The target was large ribosomal subunit protein eL38 from Drosophila melanogaster.

Target sequence: MPREIKEVKDFLNKARRSDARAVKIKKNPTNTKFKIRCSRFLYTLVVQDKEKADKIKQSLPPGLQVKEVK

Starting binder sequence: SLREFYRLALRRSRDAERSGELDDYIIAIFVLYDGLQAVAAASRRLAGSASRAMREIEAFIGKPEASRDEARNFMREMLRTFVRLYHLHMQ

A model of the two together, with the target as the first chain:
């Protein structure tokens, strides 16, 4: 089930759940969307600031599969 | 690798000090968490200290809100701990 997350803290915490499988990153002209697939939910964070999005990408936990989509 | 986490933790902590933004402090704290986890996995001797610091981070992250100043002070404390454990491991 899709769920929107508003805060970076909550998103980065979700990314470290044992049931987090992968994150998809889509760079749009006006934002960047991060989607984390967990067992029951798809969590979405929308980040407007390109530089902040790059920092978030680099702070994702090791072992989490990261796929950039076009 | 632990060395890559160390470099990233220093970089993100410096970025947060320069910006003063809450989200940057939080990002740095998560990098420190991952670095401490790497210390715990790499060193049986330091695993207790690393795990204790990780539990402090978990407690901090679990709070519903933290001010910018609280996050900054906590990041500084965890950075000092991680740097100390990293250098002890590298001895």
């Amino acid at each position: 089930m899709p769920r929107e997350i508003k805060e970076v803290k909550d998103f980065l915490n979700k990314a470290r759940r044992s049931d987090a499988r992968a994150v998809k990153i889509k760079k749009n002209p006006t934002n960047t969307k991060f989607k984390i697939r967990c067992s029951r939910f798809l969590y979405t964070l929308v980040v407007q600031d390109k530089e902040k999005a790059d920092k978030i990408k680099q702070s994702l936990p090791p072992g989490l599969q990261v796929k950039e989509v076009k | 690798s632990l060395r890559e986490f160390y470099r990233l933790a220093l970089r993100r902590s410096r970025d947060a000090e320069r910006s003063g933004e809450l989200d940057d402090y939080i990002i740095a704290i998560f990098v420190l968490y991952d670095g401490l986890q790497a210390v715990a996995a790499a060193s049986r001797r330091l695993a207790g200290s690393a795990s204790r610091a990780m539990r402090e981070i978990e407690a901090f992250i679990g709070k519903p809100e933290a001010s910018r100043d609280e996050a900054r002070n906590f990041m500084r404390e965890m950075l000092r701990t991680f740097v100390r454990l990293y250098h002890l491991h590298m001895q």

All structures and binding outcomes here were computed, and none was measured in an experiment.

The first trial made the replacements Y33L+Q37E in helix 2 of the binder, where Tyr33 only grazed target Arg16 and Gln37 had no steady partner. Predicted binding was essentially unchanged, and the starting design was kept. Leu33 rested against Arg16 and Glu37 formed a salt bridge with it, while binder Ile61 lost hold of target Lys9 and moved its backbone hydrogen bond to target Asn13. The gains and losses may have cancelled.

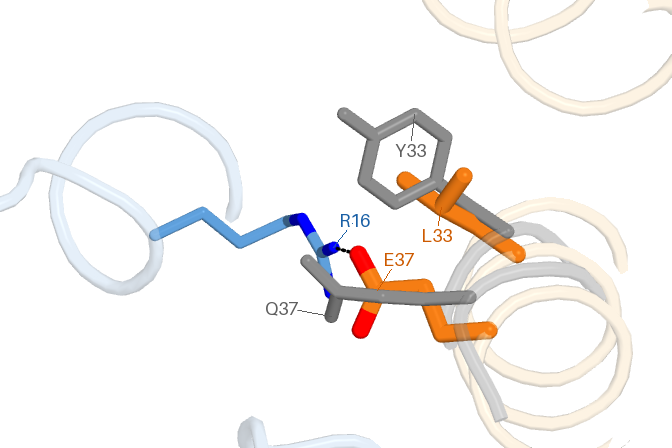
Y33L+Q37E beside target Arg16, with old side chains in gray, new ones in orange and target residues in blue. These views use one predicted model apiece and draw its polar contacts as dashes; the discussion ignores those that don't recur across predictions.

Next came R12Y+D23V. In helix 1, Arg12 had leaned on target Lys55 and hydrogen-bonded to target Gln58; in helix 2, Asp23 had touched target Val8 and formed a salt bridge with target Lys52. The variant ranked far lower and was dropped. It could not be placed reliably on the target, so there were no new contacts to interpret. Losing the charge pair, adding a bulky ring, or both could have been responsible.

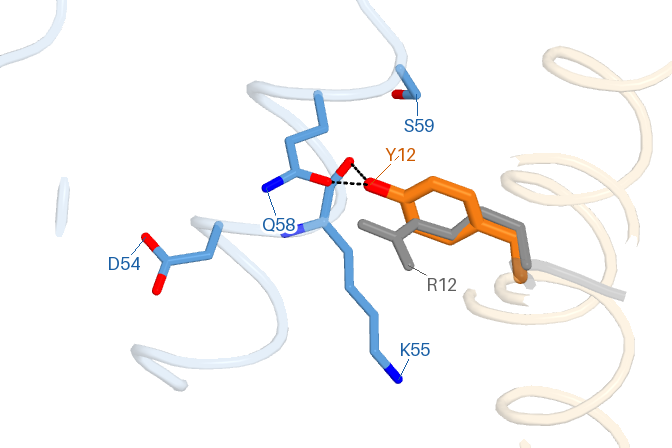
R12Y with target Asp54, Lys55, Gln58 and Ser59.

F30W+D34S altered the middle of helix 2, where Phe30 sat among target Lys9, Leu12, Asn13 and Arg16, and Asp34 paired with that arginine's charge. Predicted binding was greatly reduced. Trp30 kept Leu12 and Arg16, adding a backbone hydrogen bond to the latter, but lost Lys9 and Asn13. Ser34 offered Arg16 a hydrogen bond in place of the salt bridge. A poorly fitting larger ring and the missing charge were both plausible causes.

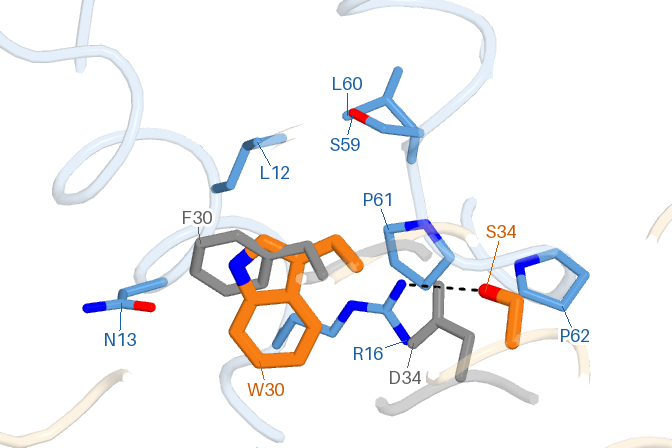
F30W+D34S amid target Leu12, Asn13, Arg16 and Ser59 through Pro62.

The fourth trial applied Y33L+Q37E+I61V to the starting design. Tyr33 and Gln37 had little contact, whereas Ile61, in helix 3, lay against target Lys9 and Asn13 and bonded to Lys9 through its backbone. Predicted binding improved, making this the best design so far. Leu33 and Glu37 again engaged target Arg16, and the Val61 backbone hydrogen-bonded to both Lys9 and Asn13. Only I61V distinguished this from the first trial, so it earned the credit in this setting, perhaps because a smaller side chain let the backbone settle more favorably.

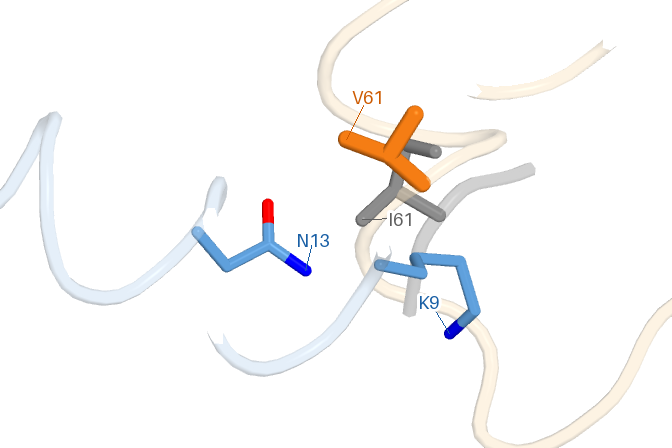
I61V next to target Lys9 and Asn13.

On that new base came D15W+F30A+E37Y. Asp15 in helix 1 had brushed target Lys55, Phe30 had contacted target Leu12, Asn13 and Arg16, and Glu37 had paired with Arg16. By the model, the result was far less likely to bind. Trp15 lay on Lys55 and Tyr37 on target Pro62, while Ala30 touched target Ser59 and held Arg16 only through its backbone. Removing the phenyl ring probably left a gap in the interface, although the three effects could not be separated.

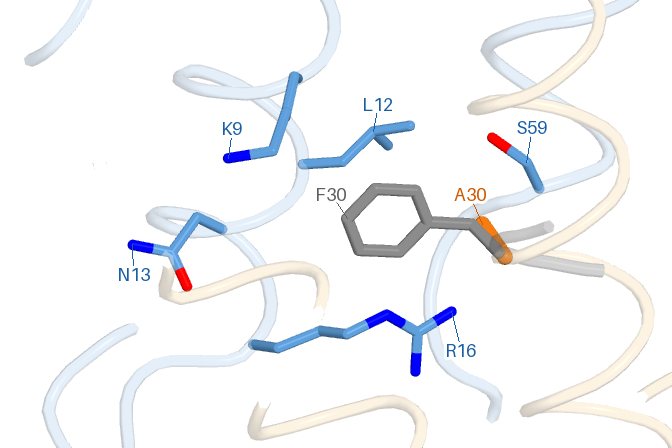
F30A among target Lys9, Leu12, Asn13, Arg16 and Ser59.

The sixth trial was D34V+E37Y+K63Q. Both acids had formed salt bridges with target Arg16, Asp34 also touched target Pro62, and the backbone of loop residue Lys63 bonded to target Lys9. The combination was predicted to be harmful. Gln63 preserved the backbone bond, but Val34 and Tyr37 both settled against Pro62. Binder Glu58 took up a salt bridge with Arg16, which apparently did not make up for losing both acids.

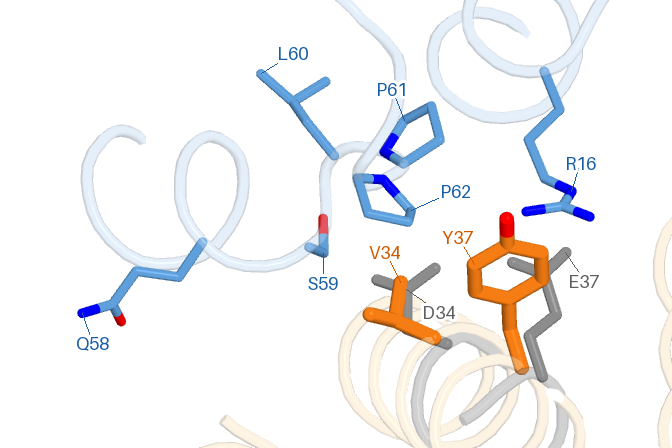
D34V+E37Y with target Arg16 and Gln58 through Pro62.

R44S+V61L changed two residues in helix 3: Arg44, which had no lasting target contact, and Val61, which touched target Asn13 and made backbone bonds to it and to target Lys9. This design ranked lower. Ser44 remained unengaged, and Leu61 kept the backbone bonds while shifting its side-chain contact to Lys9. Binder Leu8 and Asp34 parted from target Gln58 and Pro62, respectively. A small change in seating was possible, but the contacts gave no clear cause.

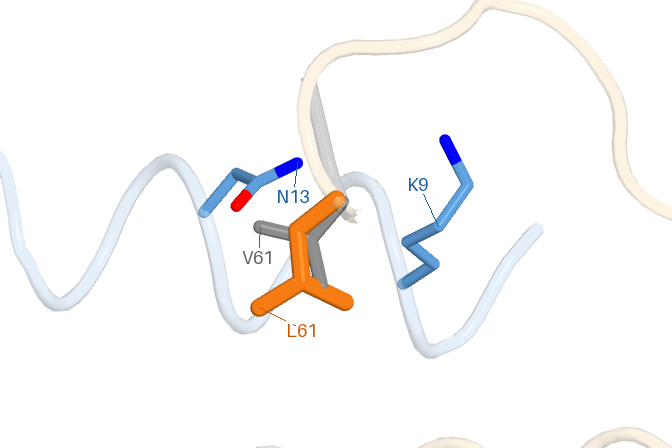
V61L beside target Lys9 and Asn13.

K63R+A66V lay in the loop after helix 3, where the Lys63 backbone bonded to target Lys9 and Ala66 had no regular partner. The pair was slightly superior by the score and was carried forward. Arg63 retained the backbone bond, and Val66 reached Lys9. Lysine has a long hydrocarbon stem beneath its charge, and covering more of it may have supplied the small gain.

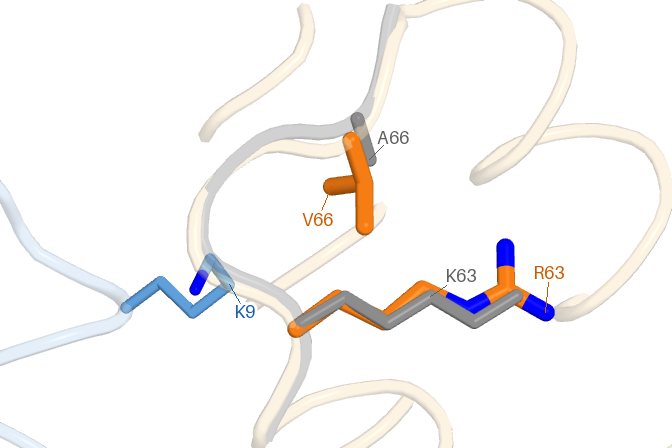
K63R+A66V around target Lys9.

The ninth trial combined P64E+E65R+H87N. Loop residue Pro64 skimmed target Lys9, while neighboring Glu65 and His87 in helix 4 made no consistent contact. The replacements were predicted to be harmless but brought no advantage and were not kept. Glu64 was just as marginal, and Arg65 and Asn87 found no partners, which probably explained why such different chemistry mattered so little.

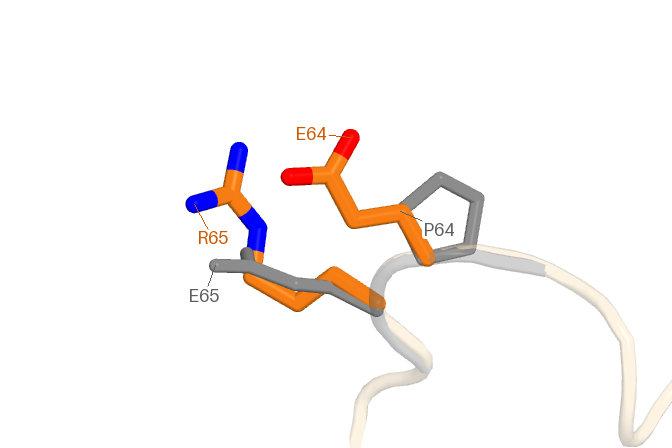
P64E+E65R, with no target residue near enough to be drawn.

F5Y+R12M returned to helix 1, where Phe5 rested on target Pro62 and Arg12 met target Lys55 and hydrogen-bonded to target Gln58. Predicted binding improved slightly, and this became the best design so far. Tyr5 hardly reached Pro62, but Met12 lay across Lys55 and Gln58. Binder Arg11 took over the hydrogen bond to Gln58, and binder Asp15 formed a salt bridge with Lys55. That rearrangement may have helped, though neither replacement was tested alone.

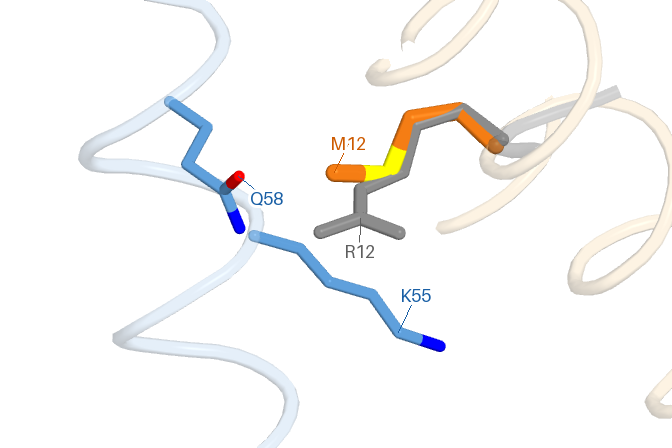
R12M alongside target Lys55 and Gln58.

R63D+V66N replaced two loop residues that held target Lys9, Arg63 by its backbone and Val66 by nonpolar contact. The variant ranked about level with the best design so far, which stayed in place. Asp63 kept the backbone bond and Asn66 hydrogen-bonded to Lys9, while binder Val61 lost its own bond to that lysine. The loop seemed able to trade one contact for another, and a backbone bond need not depend on the side chain.

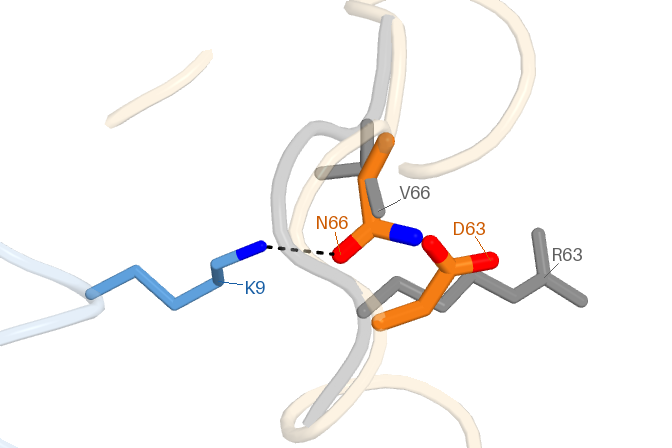
R63D+V66N near target Lys9.

The twelfth trial tested R44S+V61L+P64E. Arg44 had no steady partner, the Val61 backbone bonded to target Lys9 and Asn13, and Pro64 lightly touched Lys9. Predicted binding was about unchanged, so nothing was adopted. Leu61 preserved the backbone bonds and leaned on Lys9, while Ser44 and Glu64 added no contacts. The earlier penalty for R44S+V61L therefore appeared to depend on the surrounding sequence.

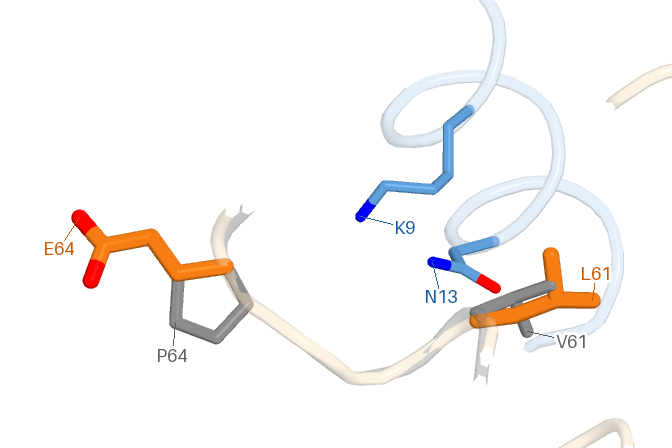
V61L+P64E with target Lys9 and Asn13.

In M12P+D34N, the outgoing methionine had spanned target Lys55 and Gln58, and the aspartate had paired with target Arg16. The variant was about as likely to bind, by the model, and was set aside. Pro12 only grazed Gln58. Asn34 hydrogen-bonded to Arg16 and to the backbone of target Ser59 and Leu60, and touched target Pro62. These additions may have offset the lost charge and proline's tendency to disturb helices.

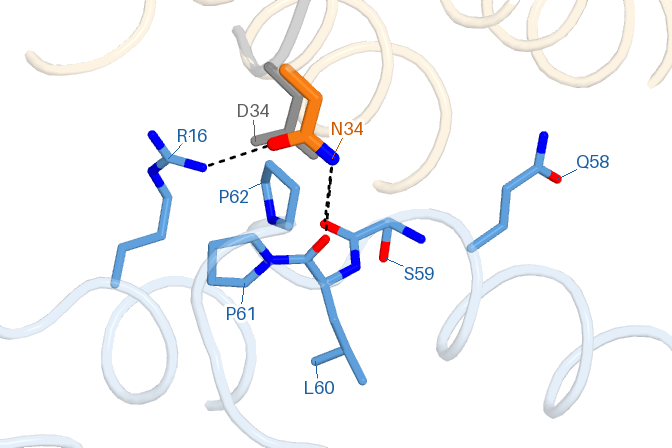
D34N with target Arg16 and Gln58 through Pro62.

L33T+G62Q followed. Leu33 had rested against target Arg16, and Gly62 in helix 3 had scarcely reached target Asn13. The ranking hardly moved, and the best design so far was retained. Thr33 had only faint contact with Arg16, and binder Glu37 lost its salt bridge there. In possible compensation, Gln62 hydrogen-bonded to Asn13 and the backbone of binder Phe30 bonded to Arg16.

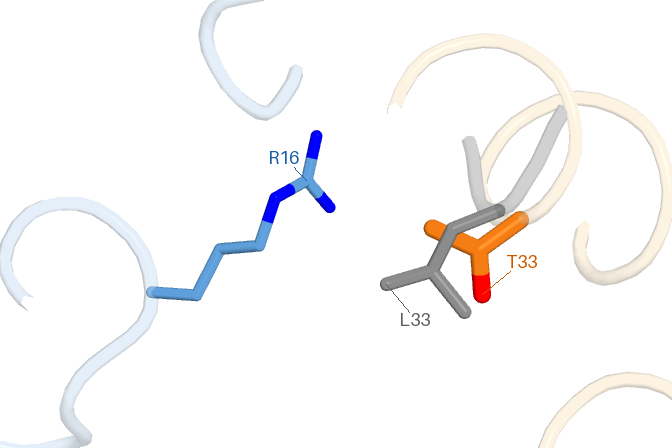
L33T beside target Arg16.

The fifteenth trial, M12K+D34N, again replaced the methionine lying on target Lys55 and Gln58 and the aspartate paired with target Arg16. It was predicted to be neutral and was not carried forward. Lys12 touched both of methionine's partners and hydrogen-bonded to Gln58, while Asn34 repeated its earlier contacts. Binder Arg11 and Asp15 lost their links to Gln58 and Lys55, suggesting another roughly even exchange.

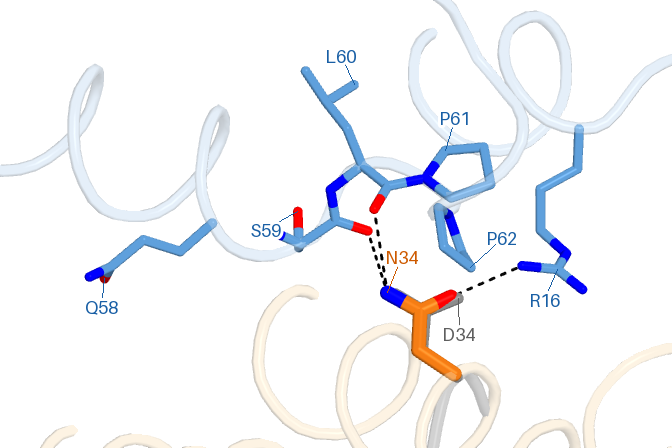
D34N shown near target Arg16, Ser59, Leu60 and Pro62.

I26Q+L33D changed two helix 2 residues, Ile26 against target Lys9 and Leu33 against target Arg16. The design was far inferior by the score. Gln26 still met Lys9, but Asp33 barely reached Arg16, and binder Glu37 and Asp15 lost their salt bridges to target Arg16 and Lys55. Glutamine may have covered the lysine stem poorly, or another acid beside binder Asp34 and Glu37 may have destabilized the helix.

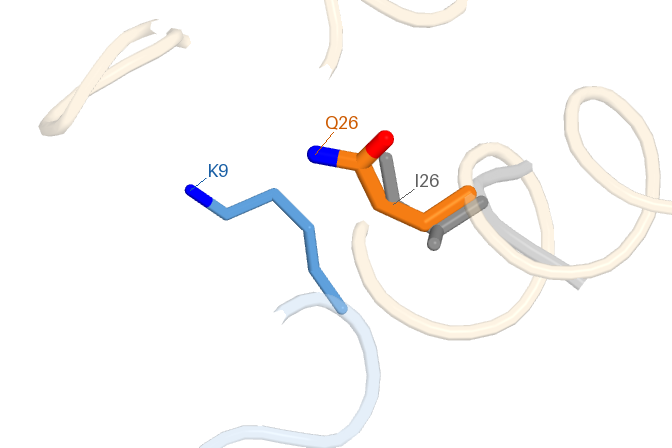
I26Q next to target Lys9.

The seventeenth trial made L33Q+V61L, where Leu33 had contacted target Arg16 and the Val61 backbone had bonded to target Lys9 and Asn13. Predicted binding stayed about the same, and the pair was not kept. Gln33 merely brushed Arg16, and Leu61 held its backbone bonds while touching Lys9. The salt bridges of binder Asp15 and Glu37 disappeared here too, so their loss alone was unlikely to explain the previous trial.

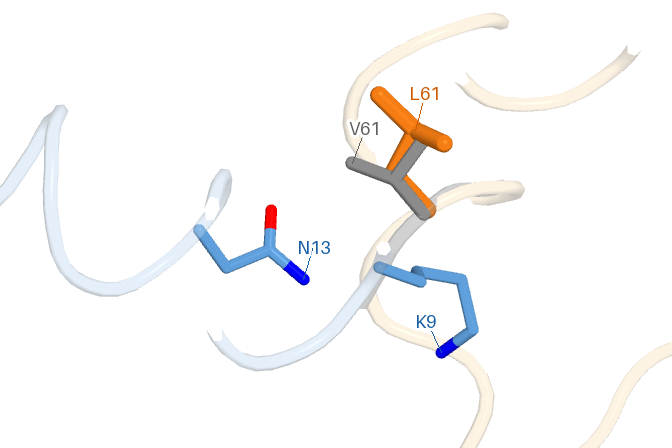
V61L near target Lys9 and Asn13.

The best design overall came from the tenth trial and carried F5Y+R12M+Y33L+Q37E+I61V+K63R+A66V. It ranked far higher than the start, with a confidently predicted interface.

Final binder sequence: SLREYYRLALRMSRDAERSGELDDYIIAIFVLLDGLEAVAAASRRLAGSASRAMREIEAFVGRPEVSRDEARNFMREMLRTFVRLYHLHMQ

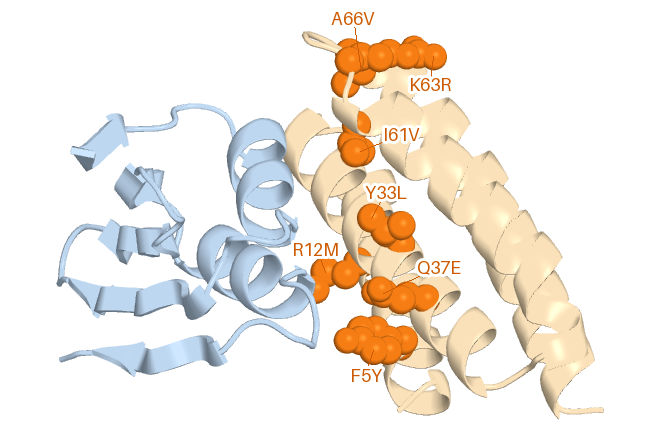
The whole final complex, with the target in pale blue, the binder in pale orange and side chains that differ from the start as orange spheres.

The predictions favored a nonpolar face on binder helix 2: Phe30 among target Lys9, Leu12, Asn13 and Arg16, Ile26 on target Lys9, Ile27 on target Lys55 and Ile56, and Val31 on target Ser59. Acids bordered this face, with binder Asp23, Asp24 and Asp34 meeting target Lys52, Lys55 and Arg16, respectively. Position 34 also accepted hydrogen-bonding asparagine, and the salt bridge from binder Glu37 appeared dispensable.

Beside this core, the predictions favored backbone hydrogen bonds from binder positions 61 and 63 to the target's Lys9 and Asn13 patch. Valine at 61 was preferred to isoleucine, while leucine gave mixed results. Valine or asparagine suited position 66. Position 12 was fairly permissive, with methionine covering target Lys55 and Gln58, and position 33 accepted several uncharged side chains.

The changes to avoid were enlarging or shrinking binder Phe30, removing the acids at 34 and 37 together, and the pairs R12Y+D23V and I26Q+L33D. Each warning came from combined replacements, so the predicted cost of any single one remained uncertain.